Scientist: The target is a DUF2835 domain-containing protein from Gammaproteobacteria, possibly just one domain of it: MSENEYHFSLNLSAAEYMQYYQGSAQSVVVTTYQGLRVKFPASALRPYVSEGGVHGQFVLLTDANNKMRDLRRI

The starting nanobody is: QVQLVESGGGSVQAGGSLRLSCAASGQTFSIKMLGWFRQAPGKEREGVAALRTSDGKTYYADSVKGRFTVSLDNAKNTVYLQMNSLKPEDTALYYCAADPYVVLSVFDPSLWEYWGQGTQVTVSA

In silico complex, binder last:
């Protein structure tokens, strides 16, 4: 099995992003372009946070055990 | 909400076997990931095995591959951990966990929403 790629877009306002800071797990759930609902640590988005929130198209790379290897904005 | 209840823990000699069970109740239709974690005294909780409910894909920590098997009985909403060839280093409190989403970084305990109370496994030399 090759490594997994998860493609999704985010358009979170600053208020929406702050809701993840209030969660005990501090995780983000996204829907991939194929419709899969996946969960990963919110800290992975930190490099992409701005005054307007978190915006863009992203690819998340994992190994075969879904261990996250990288998150990139395209 | 989801409730998880573990059972099957106990004491066993090295080389022996145990089967842990975790019965799930409540809004179980929403569960997308089920898993087992363990915590030995003075150590952090670590992932052991996990199962994705949609297709039955399994995940194992390297330390247990070939010895432990995770499985799910959908009719009973019960996940099992079959532990064979047990070693003293497997001694720990074992926790069942569940999540309504597909968890990336599957063995990061901070990503899992629902947890059981734990069941003790003790392996004597």

Colleague: Every structure and every effect on binding here comes from computation, not from measurement.

Scientist: Numbering straight along each chain, the first candidate is L111N in the nanobody's CDR3. The leucine rests against the target's F40 and P41, and its backbone hydrogen-bonds to K39. What happens?

Colleague: Predicted affinity falls, and the nanobody can no longer be placed reliably on the target. Asparagine is similar in size but polar, so it probably makes a poor cover for that nonpolar patch. The starting design remains the parent.

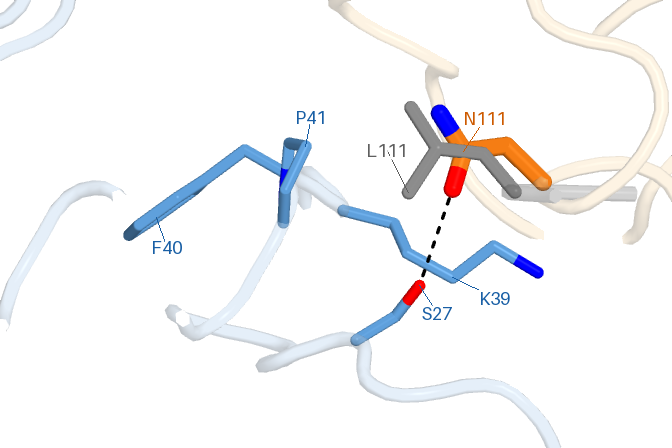
Binder replacement L111N near target S27, K39, F40 and P41, with the old side chain gray, the new one orange and target residues blue. These views use one predicted model apiece and draw its polar contacts as dashes; only those that persist from model to model count as bonds in the text.

Scientist: What about D99G with S110L, both in CDR3? D99 forms a salt bridge with target K39, while S110 only grazes target A25.

Colleague: The pair is predicted to bind worse, with no dependable binding geometry. Glycine gives up the charge pairing and may loosen the loop, but I can't separate that from the effect of the leucine.

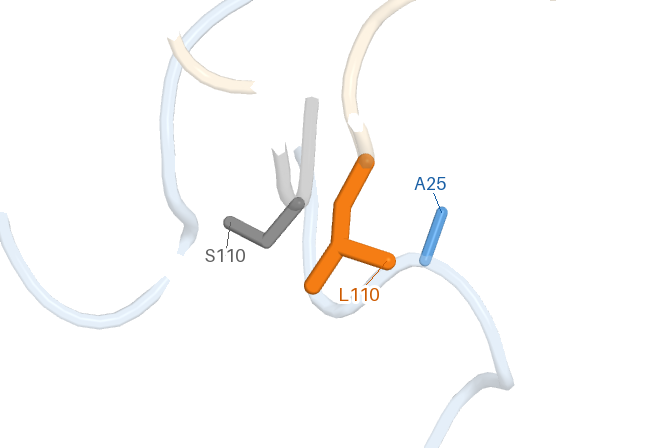
Binder S110L beside target A25.

Scientist: Next come L104R, D108L and S110V in CDR3. L104 nestles among the target's Y6, V38, K39, F40, L60 and N66, with a backbone hydrogen bond to K39. D108 and S110 just brush target P41 and A25, respectively.

Colleague: This candidate underperforms in silico, and its placement is uncertain. Burying arginine's charge in a largely hydrophobic pocket is a plausible cost, though either of the other replacements could contribute.

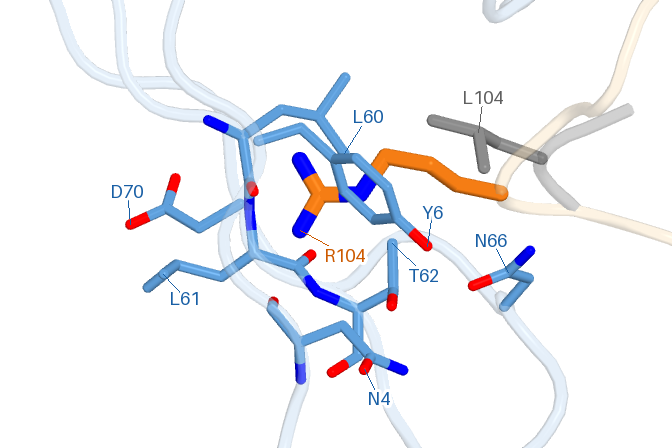
Binder L104R, laid onto the parent's pose, near target Y6, L60, T62 and N66.

Scientist: And V103G, L104F and S110D? L104 occupies that pocket, V103 lightly touches target K39 and N66, and S110 skims target A25.

Colleague: Together they are expected to hurt, again without a trustworthy pose. Phenylalanine may be too bulky, or glycine may make the segment too flexible. With aspartate arriving too, the cause stays open.

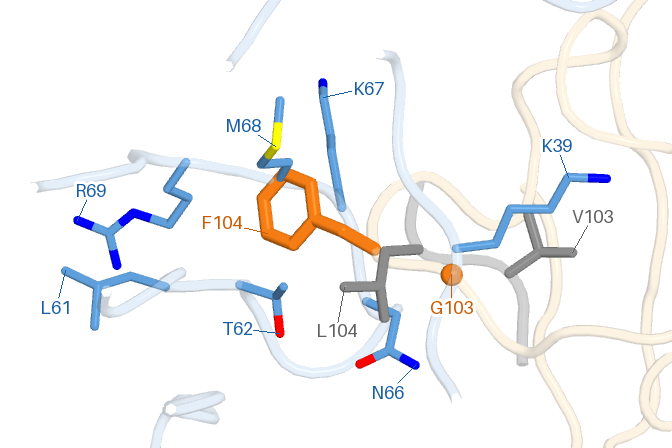
Binder L104F and V103G, laid onto the parent's pose, near target K39, T62, N66 and M68.

Scientist: Over in CDR2, Y59 lies against the target's N65. How does Y59R fare?

Colleague: It is predicted to be harmful, and no convincing complex emerges. The flat ring may give that target loop a surface to lean on, which a flexible arginine reproduces poorly. The parent is still the starting design.

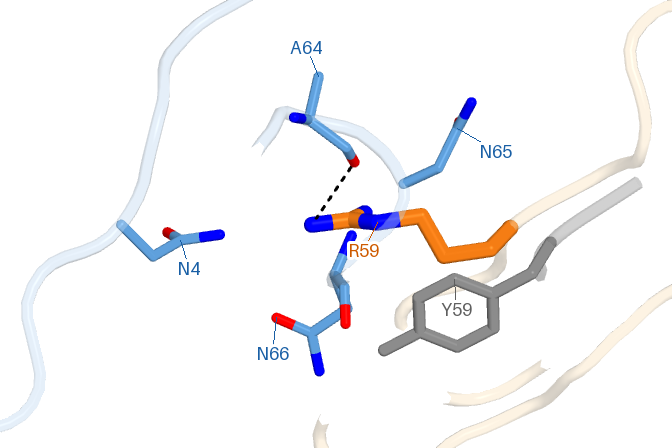
Binder Y59R near target A64, N65 and N66.

Scientist: P100Q changes a CDR3 proline that has no lasting contact with the target. What does that do?

Colleague: Predicted affinity rises, and this becomes the parent. Glutamine makes no persistent contact either, so contacts don't explain the gain. Removing proline's backbone constraint might help the neighbouring residues settle against the target.

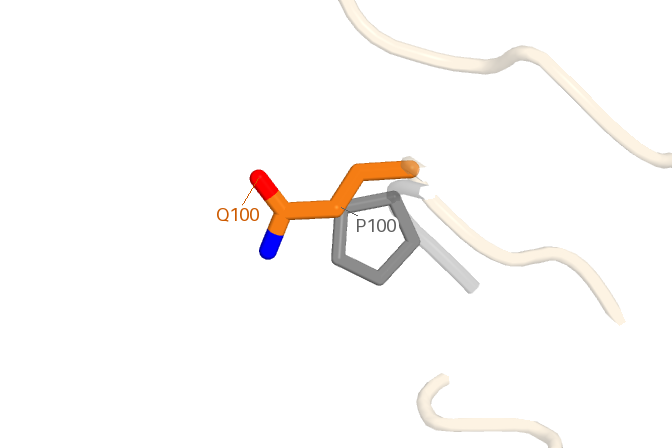
Binder P100Q, with no target residue close enough to draw.

Scientist: Then V102I, V103I and L104V in CDR3. In this parent, V102 touches target V38 and pairs its backbone with R37 and K39. V103's backbone bonds to target N66. L104 contacts target Y6, V38 and L60, and bonds to K39's backbone.

Colleague: The trio is predicted to bind better, and all of it carries forward. The backbone bonds at these positions persist. I102 now also reaches target L36, while V104 sits among target Y6, F40, L60, T62 and M68. Elsewhere, binder K57 gains a hydrogen bond to target A64, binder Y60 loses one to N65, and L111 trades contact with target F40 for K39.

Valine and isoleucine favor an extended backbone, which may suit pairing with the target's strand, and valine may seat more neatly in the pocket. No single replacement can take the credit.

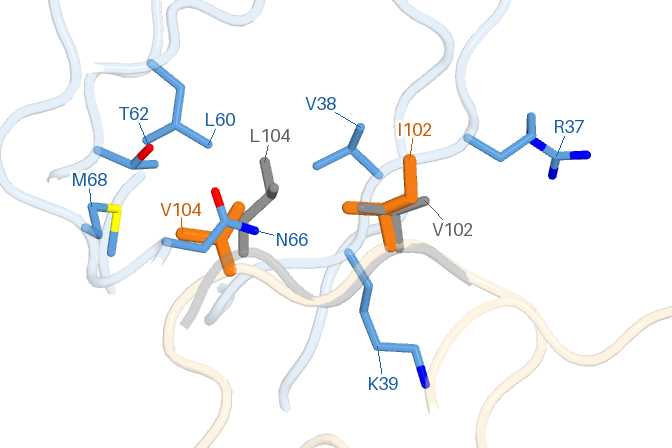
Binder L104V and V102I near target R37, V38, K39, L60, T62 and M68.

Scientist: D99E keeps the negative charge on the CDR3 residue that pairs with target K39. Does the extra length matter?

Colleague: Predicted affinity falls, so aspartate stays. Glutamate still makes the salt bridge, but binder L111 loses contact with target S27. Perhaps accommodating the longer side chain nudges the loop.

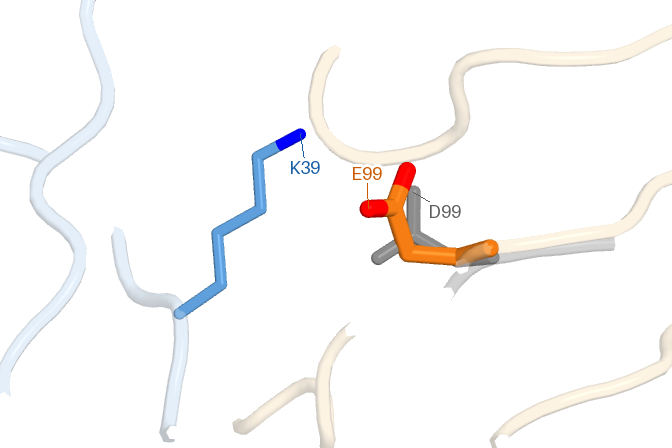
Binder D99E beside target K39.

Scientist: Now D55L in CDR2 with S105N in CDR3. D55 has no regular partner on the target, and S105 makes a backbone-to-backbone hydrogen bond with target N66.

Colleague: Predicted affinity rises sharply, giving a new parent. N105 keeps that bond and adds one to the backbone of target M68, plausibly because its amide reaches farther than serine's hydroxyl. Binder K57's bond to A64 and L111's contact with S27 disappear. The new bond is an attractive explanation, but L55 could matter indirectly even though it doesn't engage the target.

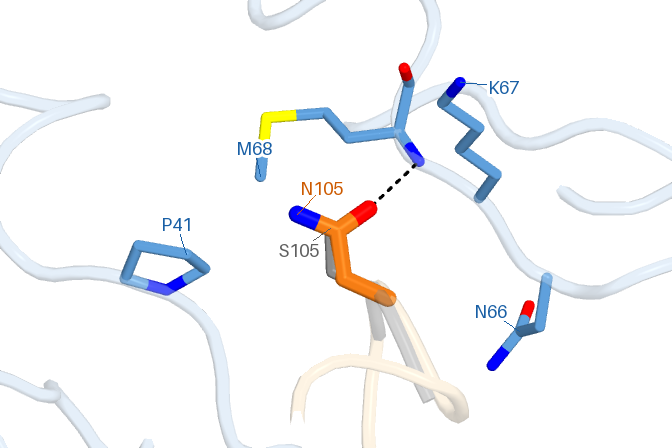
Binder S105N near target P41, N66, K67 and M68.

Scientist: How about Y59M in CDR2 with I102Y in CDR3? Y59 now spans the target's A64, N65 and N66. I102 touches target L36 and V38 while pairing with the backbone of R37 and K39.

Colleague: That combination is predicted to bind worse. M59 retains only N65, and Y102 keeps the backbone bonds and L36 but loses V38. Binder K57 regains its bond to A64, evidently without making up the difference. Both new side chains seem to fit less closely, and either could be responsible.

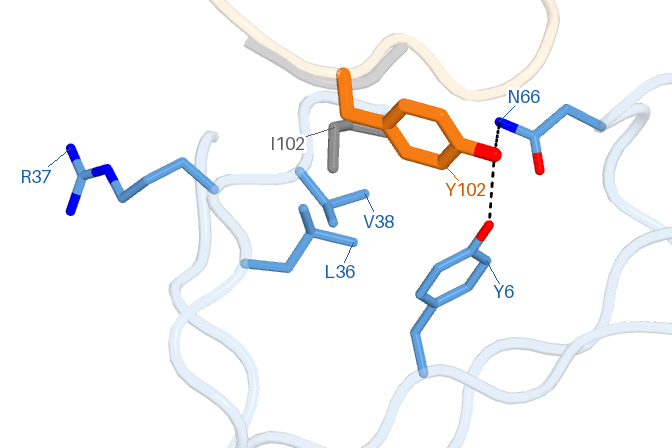
Binder I102Y near target Y6, L36, R37, V38 and N66.

Scientist: CDR3's Y101 lies across the target's V29, R37 and K39. What is expected of Y101R?

Colleague: It is expected to hurt a great deal. Arginine touches the same residues but brings a positive charge close to target R37, and binder L111 stops packing against K39. Repulsion probably compounds the loss of a ring well suited to lying along the hydrocarbon parts of those side chains.

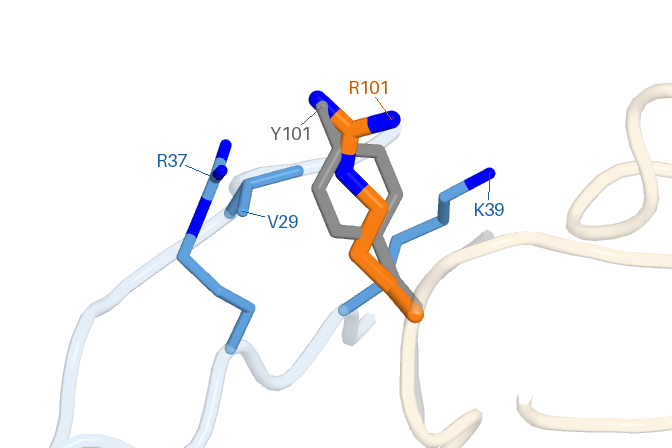
Binder Y101R against target V29, R37 and K39.

Scientist: Take D99E, D108S and L111E together in CDR3. D99 has its salt bridge to target K39, and D108 has no consistent contact. L111 rests on target K39 and P41, with its backbone bonded to K39.

Colleague: Predicted affinity falls steeply. The salt bridge survives, and S108 stays uninvolved. E111 keeps the backbone bond and adds a hydrogen bond to target S27, but gives up the leucine's packing, while binder I102 loses target L36. D99E was already unfavorable alone, and the lost nonpolar contact may add to that.

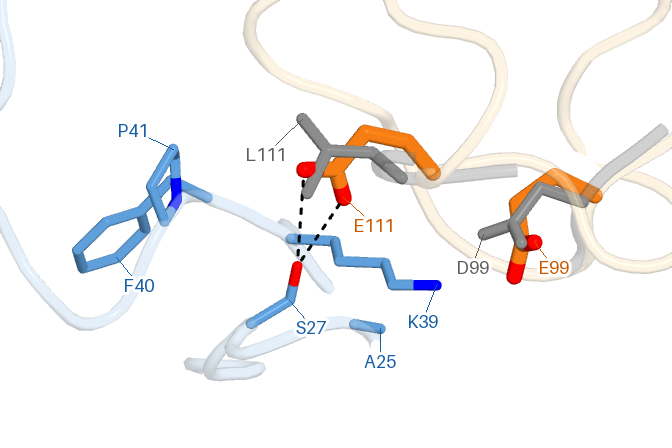
Binder L111E and D99E near target A25, S27, K39, F40 and P41.

Scientist: Suppose D108S and L111E come with S30R in CDR1 instead. Neither S30 nor D108 holds on to the target, and L111 covers target K39 and P41 as before.

Colleague: This too is predicted to bind far worse. R30 and S108 find no stable partners. E111 again swaps its packing for a bond to target S27, although binder V104 gains contact with K39. So the large drop doesn't require D99E, and suspicion falls on the shared replacements.

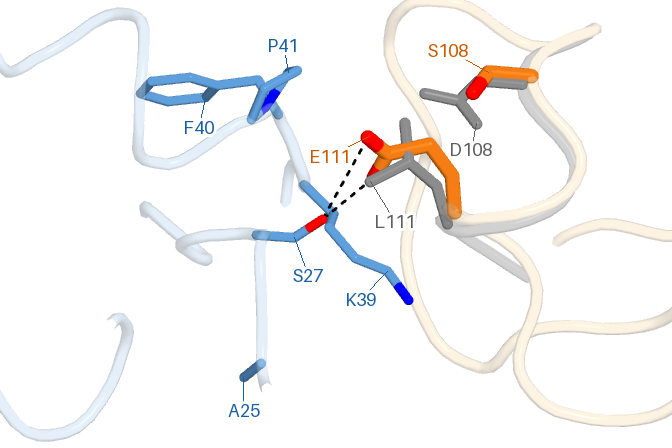
Binder L111E and D108S near target A25, S27, K39, F40 and P41.

Scientist: What does D108S do alone, given that the aspartate has no settled contact?

Colleague: It is predicted to be harmless but brings no gain, so the parent stands. Serine doesn't engage the target either. That makes L111E the likelier source of both large drops.

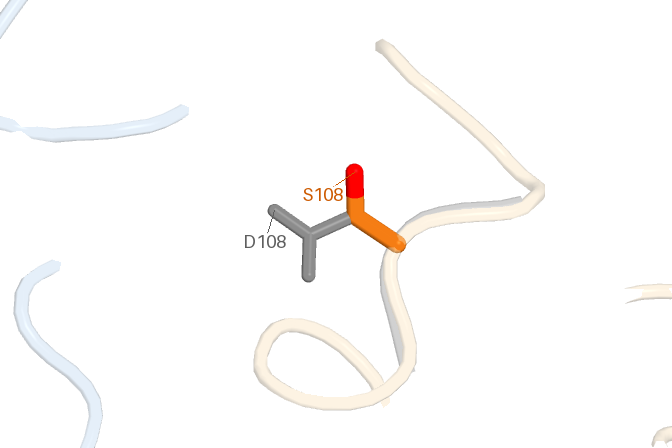
Binder D108S, with no target residue within drawing range.

Scientist: Consider I103T, V106Q and L111Y in CDR3. I103's backbone bonds to target N66, V106 brushes target N65 and N66, and L111 has its packing against K39 and P41.

Colleague: They underperform the parent in silico. Q106 gains a hydrogen bond to target N65's backbone, but T103 loses the bond to N66. Y111 keeps its backbone bond and P41 contact while no longer packing against K39. Binder Y59 also loses target N66, and V104 loses target L60. The fit appears to loosen in several places, so I can't single out a replacement.

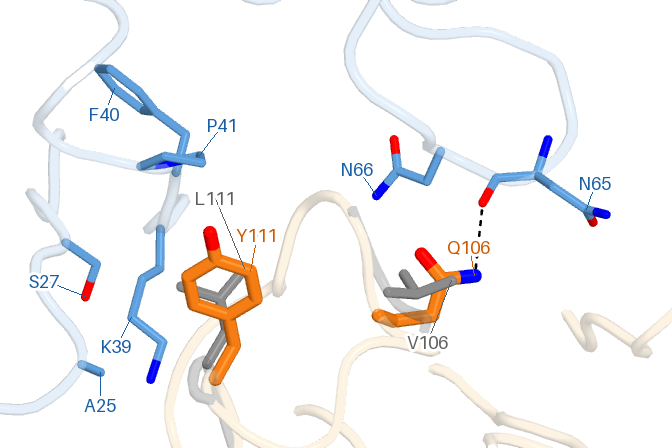
Binder L111Y and V106Q near target S27, K39, P41, N65 and N66.

Scientist: Y101E puts a negative charge where the tyrosine meets target V29, R37 and K39. How does it compare?

Colleague: Predicted affinity falls. Glutamate touches the same residues and forms a salt bridge with R37, but binder I102 loses its backbone bond to that arginine. Both charges underperform here, the positive one more so, which suggests that the ring's shape is worth more than charge pairing.

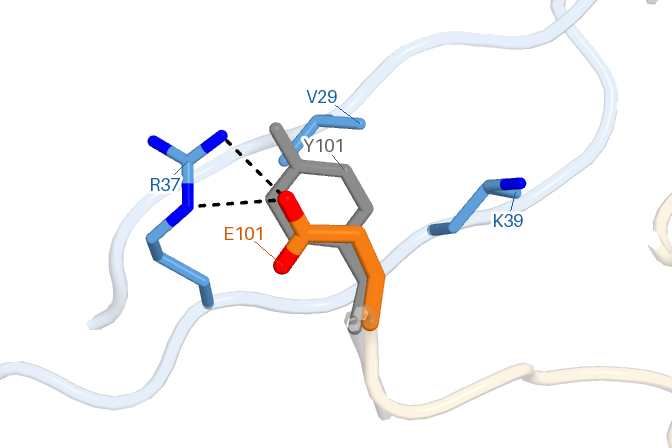
Binder Y101E against target V29, R37 and K39.

Scientist: And S30R by itself, at the CDR1 serine with no sustained target contact?

Colleague: Predicted affinity is essentially unchanged, and the parent is kept. Arginine forms no lasting contact either. With S30R and D108S each neutral alone, L111E best explains their large combined loss, unless the replacements interact.

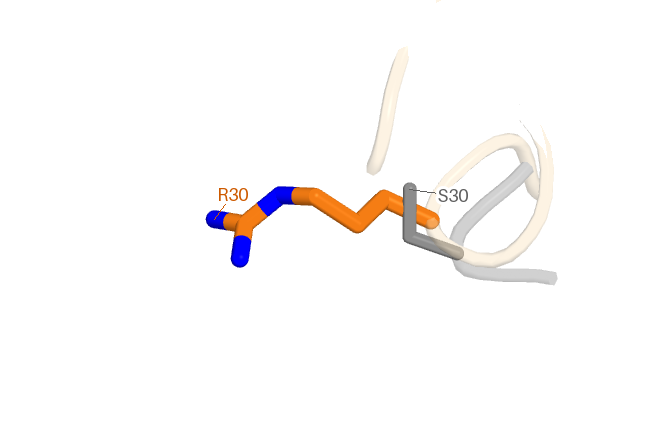
Binder S30R, with no target residue near enough to show.

Scientist: Which design comes out best overall?

Colleague: The one carrying D55L, P100Q, V102I, V103I, L104V and S105N. It is predicted to bind far better than the start, with a confidently modelled interface: QVQLVESGGGSVQAGGSLRLSCAASGQTFSIKMLGWFRQAPGKEREGVAALRTSLGKTYYADSVKGRFTVSLDNAKNTVYLQMNSLKPEDTALYYCAADQYIIVNVFDPSLWEYWGQGTQVTVSA

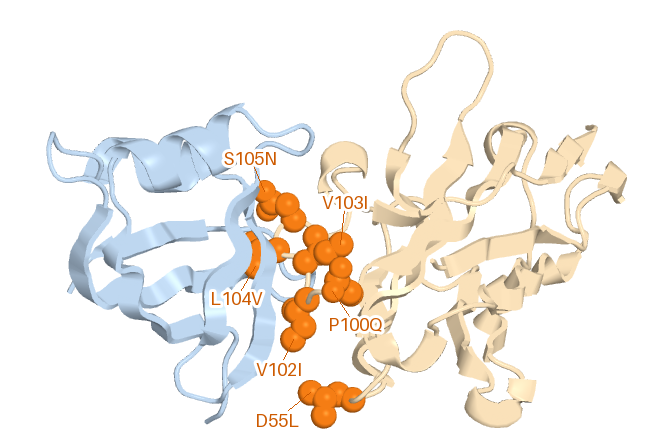
The final complex, with the target pale blue, the binder pale orange and side chains that differ from the start as orange spheres.

Scientist: So what does this target want from a binder?

Colleague: The predictions favor an extended CDR3 whose backbone pairs with the target's R37 to K39 strand and its N66 loop. Binder positions 102 to 105 carry that pairing. The favored set is isoleucine at 102 against target L36 and V38, isoleucine at 103, valine at 104 in the pocket of target Y6, F40, L60, T62 and M68, and asparagine at 105 reaching M68's backbone. Those replacements arrived in groups, so their individual worth is uncertain.

Around that core, the predictions favor a short acidic residue at binder 99 for target K39, tyrosine at 101 over V29, R37 and K39, leucine at 111 against K39 and P41, and tyrosine at 59 along A64 to N66. Glutamine is preferred to proline at 100, while 30 and 108 tolerate the changes tried.

They argue against either charge at binder 101, arginine at 59, a longer acid at 99, polar residues at 111 and, more tentatively, bulky or charged ones at 104. In these models, a new hydrogen bond or salt bridge tends not to pay when it costs close packing or backbone pairing.